# A minibinder against a hydrogenase maturation protease

The binder covers a largely nonpolar surface of a bacterial hydrogenase maturation protease, formed by helices and an adjoining loop, with acidic side chains at its edge.

Target sequence: MARVLIVGYGNPLRGDDALGWHAAQQLSENIRRQDVEILTCHQLTPELAERLSRSERVIFIDAACVGVPGEVSQQRVSPAVSAAVDFTHHFDVPALLACTQILYGVCPQAVLCSVAAESFELTESLSPAVEAAVPELLERVYRLLE

Starting binder, 67 residues: SNAEENKAVKFLIKKAVEYIMKIKKKGGDSEEFRRAARALLDRILREFAGNPEIQEYAKKEIAKLLQ

This is the structural model for those sequences.
């Protein structure tokens, strides 16, 4: 039974937005722990709520739209809703956690690990600044798993 | 503002209802579906006990879902 869930998400056709998706794929090639499950998806949807409800802890990985390109960050996230979610018609991490809470009555401990993006152009490649940040991002995720 | 916050909460409720509707589409009007819908309403009424607008919205949407 997996006690820790890792969710890497983003659109792999939109440049640096693929960071979370690629990081999760790389983690899945290297982690062989029964207490860790790794998911990749293009975006966060309510369908993830059931899986989140069965986890003690979740680590989300994505690209951030603010900050110095290549900057790695890590923050605890709590359930919340904001007007910004309405504009995009897609969930962010706080909204997915809130959705999990109203659907299942529980909420895992959540951390969001991000790399600040340089570009979201229509391309399958990460920018050099973001690609160079991947080792530091993965090191932070490994530390969270210790 | 309260109006903006309520819009965001209604969006969350709408997405939760859409998810439960997928349960109905896969398994029909089952006890699993009805249990999920009633539990959702109960949690919303508790979480938003001081917000009549949200409570009325949730009651309306979940009544539609159960019909």
């Amino acid at each position: 039974m997996a006690r820790v869930l890792i969710v890497g998400y983003g659109n792999p056709l939109r440049g640096d937005d693929a960071l979370g998706w690629h990081a999760a794929q790389q983690l899945s090639e290297n982690i062989r722990r029964q207490d860790v499950e790794i998911l990749t998806c293009h975006q966060l949807t309510p369908e993830l709520a059931e899986r989140l409800s069965r986890s003690e802890r979740v680590i989300f990985i994505d690209a951030a739209c603010v900050g110095v390109p290549g900057e790695v960050s890590q923050q605890r996230v709590s359930p919340a809703v904001s007007a910004a979610v309405d504009f995009t018609h897609h969930f962010d991490v706080p909204a997915l956690l809130a959705c999990t809470q109203i659907l299942y009555g529980v909420c895992p401990q959540a951390v969001l690990c991000s790399v600040a993006a340089e570009s979201f152009e229509l391309t399958e490649s990460l920018s050099p600044a973001v690609e160079a940040a991947v080792p530091e991002l993965l090191e932070r995720v490994y530390r969270l798993l210790e | 503002s309260n109006a903006e916050e309520n819009k965001a909460v209604k969006f969350l409720i709408k997405k939760a209802v859409e998810y439960i509707m997928k349960i109905k589409k896969k398994g029909g009007d089952s006890e699993e579906f009805r249990r999920a819908a009633r539990a959702l309403l109960d949690r919303i009424l508790r979480e938003f006990a001081g917000n009549p607008e949200i409570q009325e919205y949730a009651k309306k949407e979940i009544a539609k879902l159960l019909q």

Every structure and outcome here comes from computation, and none from a laboratory measurement. Each round mutates the parent sequence, meaning the best design so far. Residues belong to the binder unless marked as the target's.

## The acidic edge and the nonpolar centre

Round 1, K22I/I44Y, replaces K22 in helix 1, which forms a salt bridge with target E47, and I44 in helix 2, which has no lasting contact. How would you characterise the predicted binding?

Severely impaired. The binder can no longer be placed reliably. Losing the charge pair may contribute, as may the bulkier tyrosine.

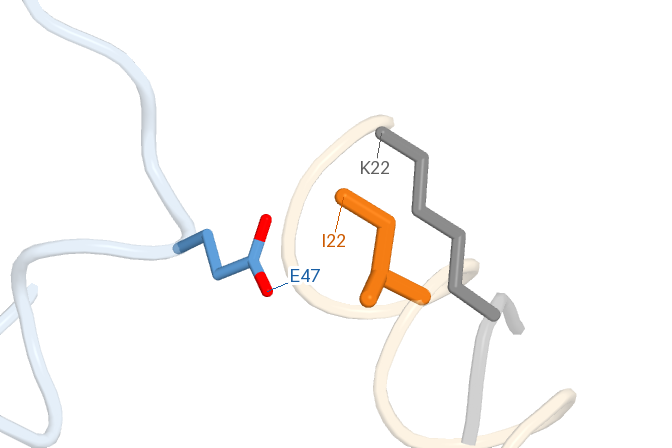
K22I beside target E47, with the old side chain gray, the new one orange and the target blue. Dashes in these pictures mark polar contacts in a single prediction; the discussion ignores those that don't recur across predictions.

In round 2, L12F/A16E/L40R/R43K alters L12, which lies against target V81, A98, C99 and I102, and three residues along target I102 to G105. How does it stack up against the parent sequence?

Far behind in the prediction, with no dependable placement. New charges beside nonpolar side chains are one plausible cause.

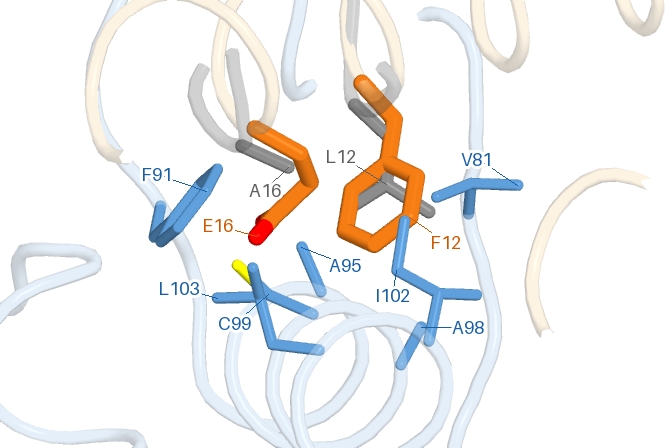
L12F/A16E, overlaid on the parent's pose, near target A98, C99, I102 and L103.

Round 3, A8K/A16V/E32K/E47M, enlarges the alanines touching target V81, S82 and L103, and replaces two helix 2 glutamates that lack steady contacts. Is it affinity-enhancing, affinity-reducing or affinity-neutral?

Strongly affinity-reducing, as modelled. No clear binding mode emerges, perhaps because the larger residues crowd helix 1 away.

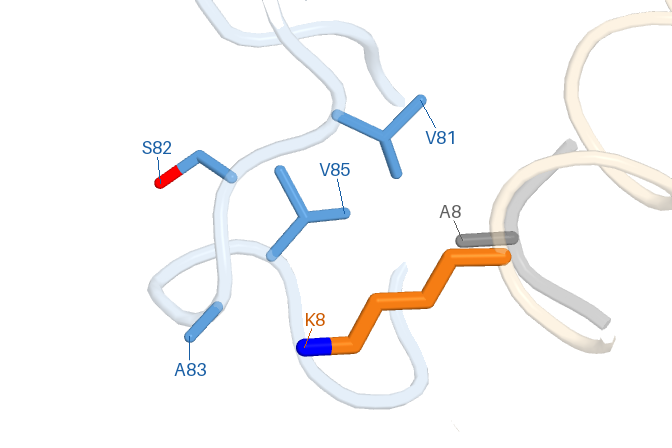
A8K near target V81, S82, A83 and V85.

Round 4, L40A, shortens a helix 2 leucine resting on target I102. What is the expected outcome?

Probably much diminished binding. The binder's position becomes uncertain, suggesting that this parent sequence relies on leucine to cover target I102.

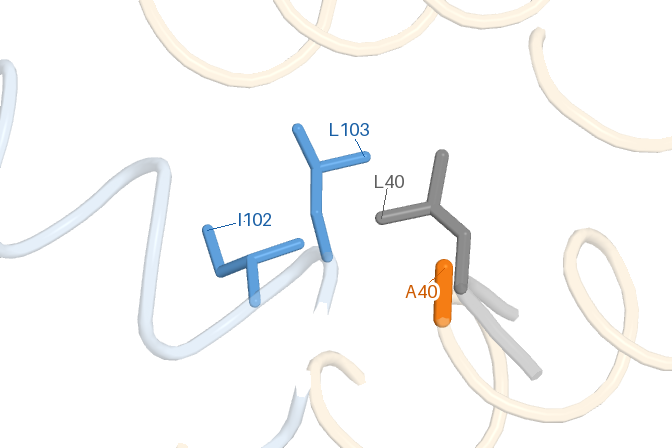
L40A beside target I102 and L103.

Round 5, L12I/L40F, reshapes both leucines that meet target I102. In short, what effect is expected?

It is expected to diminish binding greatly, and no reliable complex forms. Both replacements are hydrophobic, so shape probably matters as well as polarity.

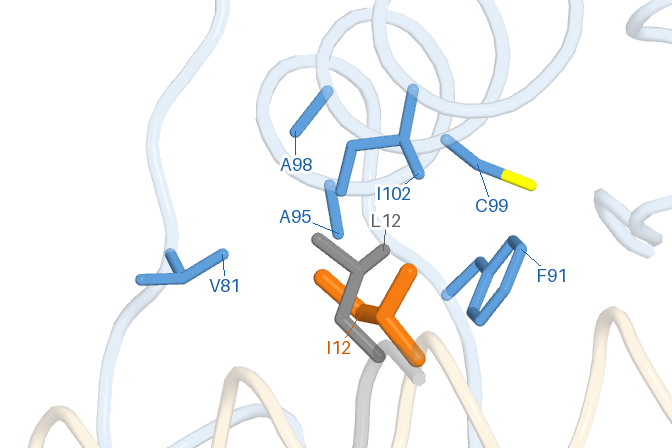
L12I among target V81, A98, C99 and I102.

Round 6 is A8F/K15R/R43K/I44L. A8 touches target V81 and S82, K15 touches target F91, R43 hydrogen-bonds to the backbone of target L103, and I44 has no steady partner. Is binding strength sacrificed?

Yes, heavily, in the prediction. Without a trustworthy structure, crowding at position 8 and loss of arginine's hydrogen bond remain guesses.

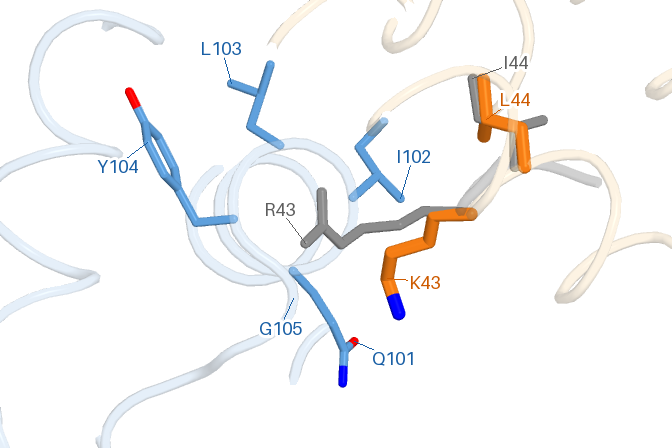
R43K/I44L, overlaid on the parent's pose, beside target Q101 to G105.

## The target loop and the helix end

Round 7 is K7R/F11M/K15Q/S30V. F11 nestles against target V85, H89 and F91, K15 shares that phenylalanine, and K7 and loop residue S30 lack steady contacts. How would you describe the predicted binding?

Greatly impaired. M11 meets target F87 instead, Q15 keeps target F91, and A8 loses target V81 and S82. A looser hold on the loop may be responsible, though no mutation is isolated.

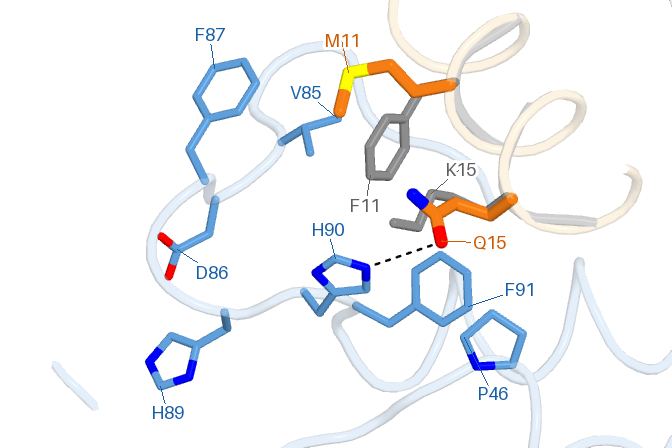
F11M/K15Q near target V85, F87, H89 and F91.

Round 8, A36R, lengthens a helix 2 alanine with no regular target partner. How does it compare with the parent sequence?

Ahead on predicted binding. R36 reaches target Y104, probably extending the interface to a ring that alanine is too short to touch. A36R is carried forward.

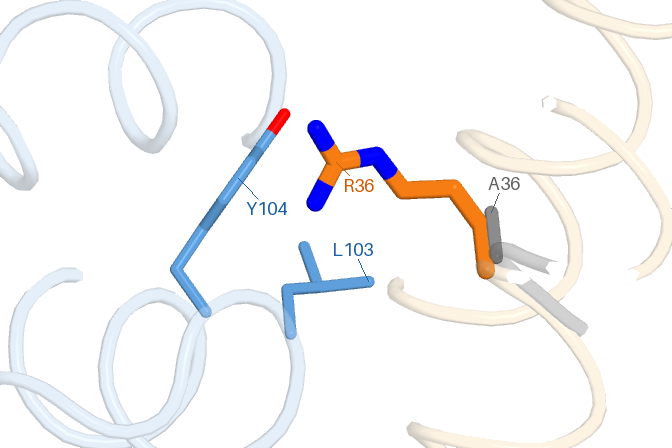
A36R beside target L103 and Y104.

Round 9 is L12D/I20L/R43L/I44L. L12 occupies the nonpolar centre, I20 touches target L103, R43 hydrogen-bonds to that residue's backbone, and I44 now touches target I102. Does this enhance affinity, reduce it or leave it alone?

Computed affinity falls sharply, and the binder finds no settled position. Burying aspartate is probably costly, and leucine's side chain cannot replace arginine's hydrogen bond.

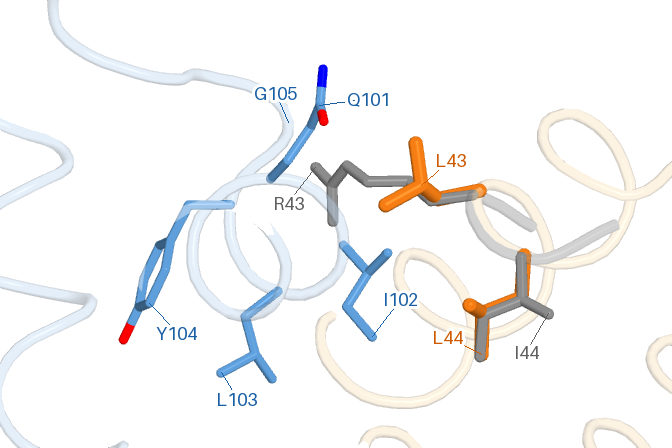
R43L/I44L, overlaid on the parent's pose, near target I102, L103 and Y104.

Round 10 is F11M/K22R/L40A/E47M. F11 touches target V85, H89 and F91, K22 pairs with target E47, L40 meets target I102, and the binder's own E47 has no steady contact. What outcome would you expect?

Probably improved binding, and all four mutations enter the parent sequence. M11 shifts to target F87, R22 keeps the salt bridge, A40 only grazes target I102, and M47 covers target Q101 and I102. That new packing may offset L40A, so damaging alone in round 4, but the credit cannot be divided.

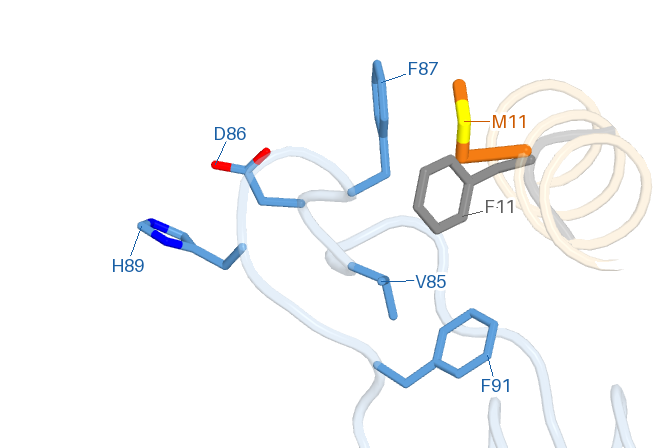
F11M near target V85, F87, H89 and F91.

## Around target F91

Round 11, K15Q, removes the charge from a helix 1 residue lying against target F91. Briefly, what is the expected effect?

Essentially none, and the parent sequence stays. Q15 keeps the contact, suggesting that this packing does not require a charge.

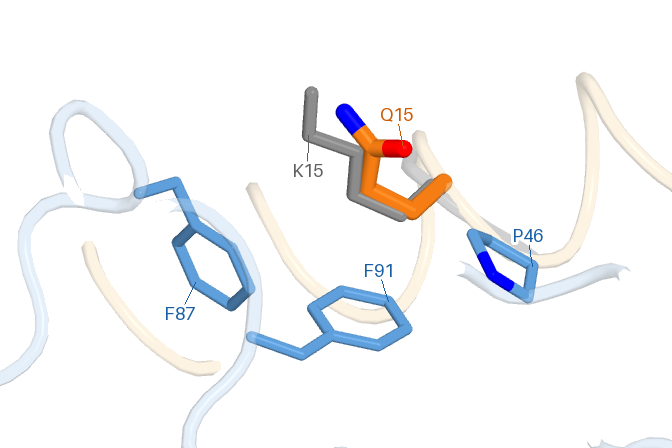
K15Q near target P46, F87 and F91.

Round 12, V9A/K15Q, repeats that mutation and trims V9, which touches target V81. Does it cost binding strength?

No, predicted strength is about preserved, though neither mutation is kept. A9 only brushes target V81, while Q15 adds target P46, R36 hydrogen-bonds to target Y104, and M47 reaches target A98. Small gains and losses may cancel.

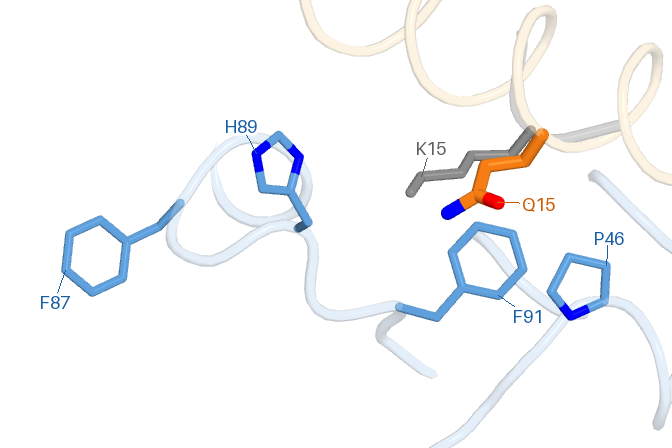
K15Q beside target P46, H89 and F91.

Round 13, K15Y, puts an aromatic ring where lysine meets target F91. How would you characterise the modelled binding?

Impaired. Y15 still touches target F91, but L12 no longer does, and a new contact between E5 and target A83 apparently fails to compensate. The ring may disturb packing that flexible lysine and glutamine allow.

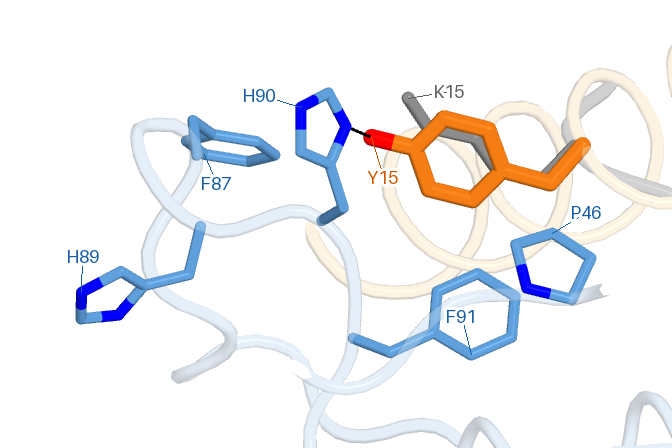
K15Y near target P46, F87 and F91.

Round 14, L12W, enlarges the leucine lying among target F91, A98, C99 and I102. Where does it stand against the parent sequence?

Behind it on predicted binding. W12 adds target V81 and A95, hydrogen-bonding to the latter's backbone. However, A16 loses target L103, Y19 stops packing against target Y104, and R43 loses its hydrogen bond to target L103. Tryptophan seems to gain contacts by displacing its neighbours.

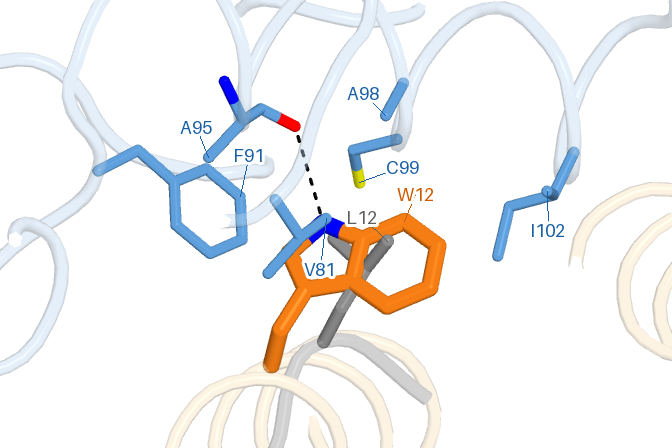
L12W among target V81, F91, A95, A98, C99 and I102.

Round 15, E5Y/M11W, replaces two helix 1 residues: E5, which skims target A83, and M11, which rests on target F87. Would you class it as enhancing, reducing or neutral for affinity?

Affinity-enhancing, by prediction, and both mutations are kept. W11 spreads across target V85, H89, H90 and F91, K7 gains a salt bridge with target D86, and Y5 scarcely reaches target V81. The broad ring plausibly suits the loop, although neither mutation is tested alone.

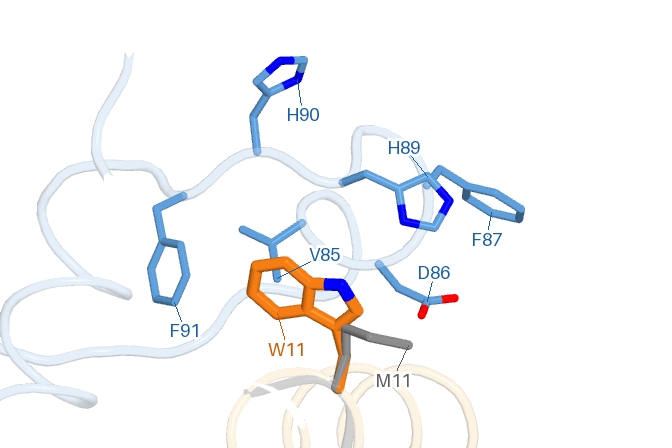
M11W against target V85, D86, H89, H90 and F91.

## Target L103 and the interface rim

Round 16, A16T, introduces a branched, polar side chain where helix 1 meets target L103. What is the likely outcome?

Probably unchanged binding, so alanine stays. T16 adds target C99, L12 trades target A98 and I102 for A95, and Y19 loses its packing against target Y104. The interface appears to absorb the extra bulk without benefit.

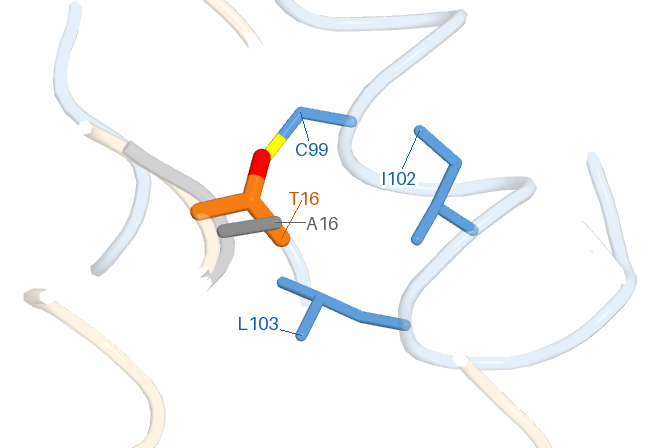
A16T beside target C99, I102 and L103.

Round 17, V9A/G27T, shrinks the valine on target V81 and replaces a helix 1 glycine with no steady contact. What should happen to binding?

Little change is expected, and the parent sequence stands. A9 still meets target V81, joined by F48, while L12 loses target A98 and Y19 loses target E47. Valine's extra bulk again seems dispensable.

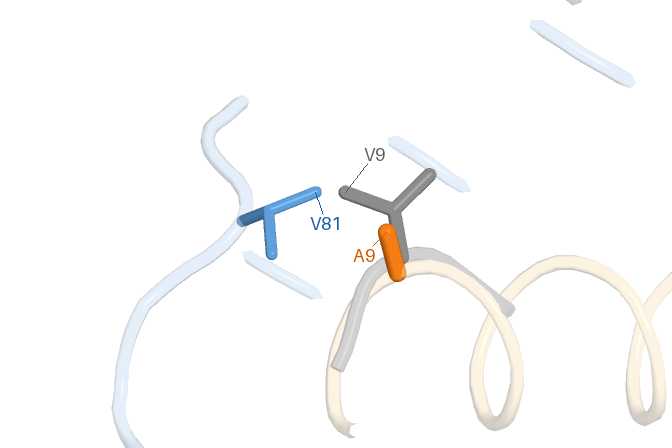
V9A beside target V81.

Round 18 is E4D/Y5F/R22Q/M47E. E4 and Y5 lightly touch target A83 and V81 respectively, R22 pairs with target E47, and M47 covers target Q101 and I102. Is any strength given up?

Yes, a great deal of predicted strength. D4, Q22 and binder E47 hold no steady contacts, while F5 remains marginal. A8 and L12 pick up target V81 as V9 loses it. Removing both the salt bridge and the methionine packing is the likeliest explanation.

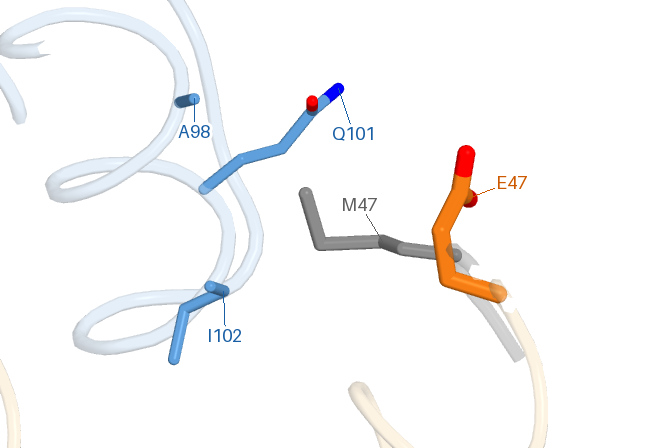
M47E near target A98, Q101 and I102.

Round 19, E4M, swaps the helix 1 glutamate grazing target A83 for a nonpolar residue. How would you describe the computed binding?

About unchanged, and the mutation is not kept. M4 settles against target A83, a contact perhaps too peripheral to matter.

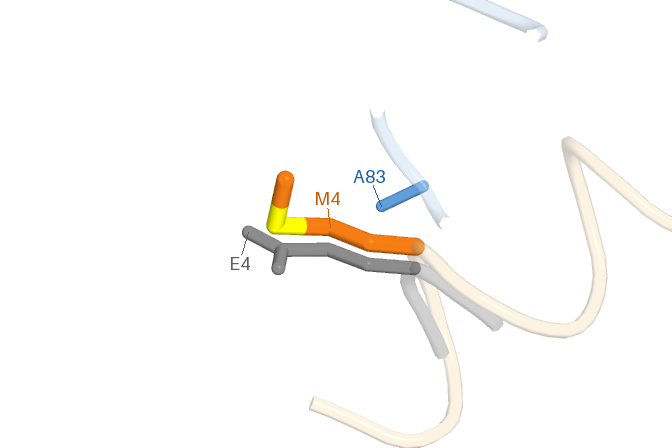
E4M beside target A83.

## The whole interface

The best design comes from round 15. It carries E5Y/F11W/K22R/A36R/L40A/E47M relative to the start and is predicted to bind far better.

Final sequence: SNAEYNKAVKWLIKKAVEYIMRIKKKGGDSEEFRRRARAALDRILRMFAGNPEIQEYAKKEIAKLLQ

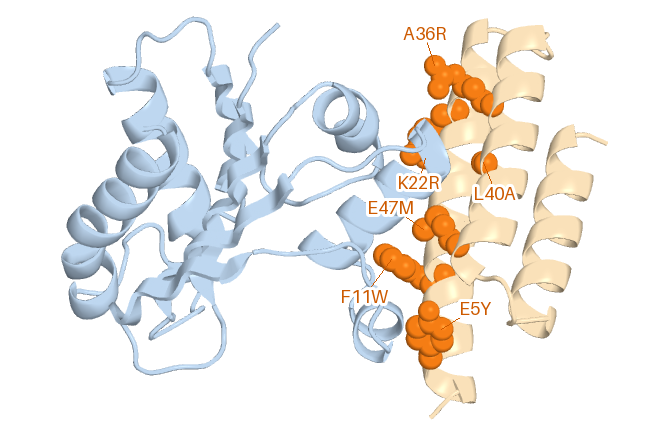
The final complex, with the target pale blue, the binder pale orange and side chains that differ from the start as orange spheres.

On helix 1, the predictions favor a large aromatic residue at position 11 against the target loop, and leucine at 12 against target F91, A98, C99 and I102. A small residue at 16 joins Y19 and I20 around target L103, while flexible lysine or glutamine suits position 15. Positive side chains at 7 and 22 flank this core, pairing with target D86 and E47.

On helix 2, they favor arginine at 43, bonding to the backbone of target I102 and L103, and nonpolar cover for target I102, supplied first by L40 and later by I44 and M47. Arginine at 36 helps when introduced, although its contact with target Y104 is not a steady feature of the final interface.

The predictions disfavor tryptophan at 12, tyrosine at 15, and shortening L40 without other cover for target I102. Charges at 12 or 16, bulk at 8, and losing R43 or the positive charge at 22 also look best avoided, though that evidence comes only from combined mutations.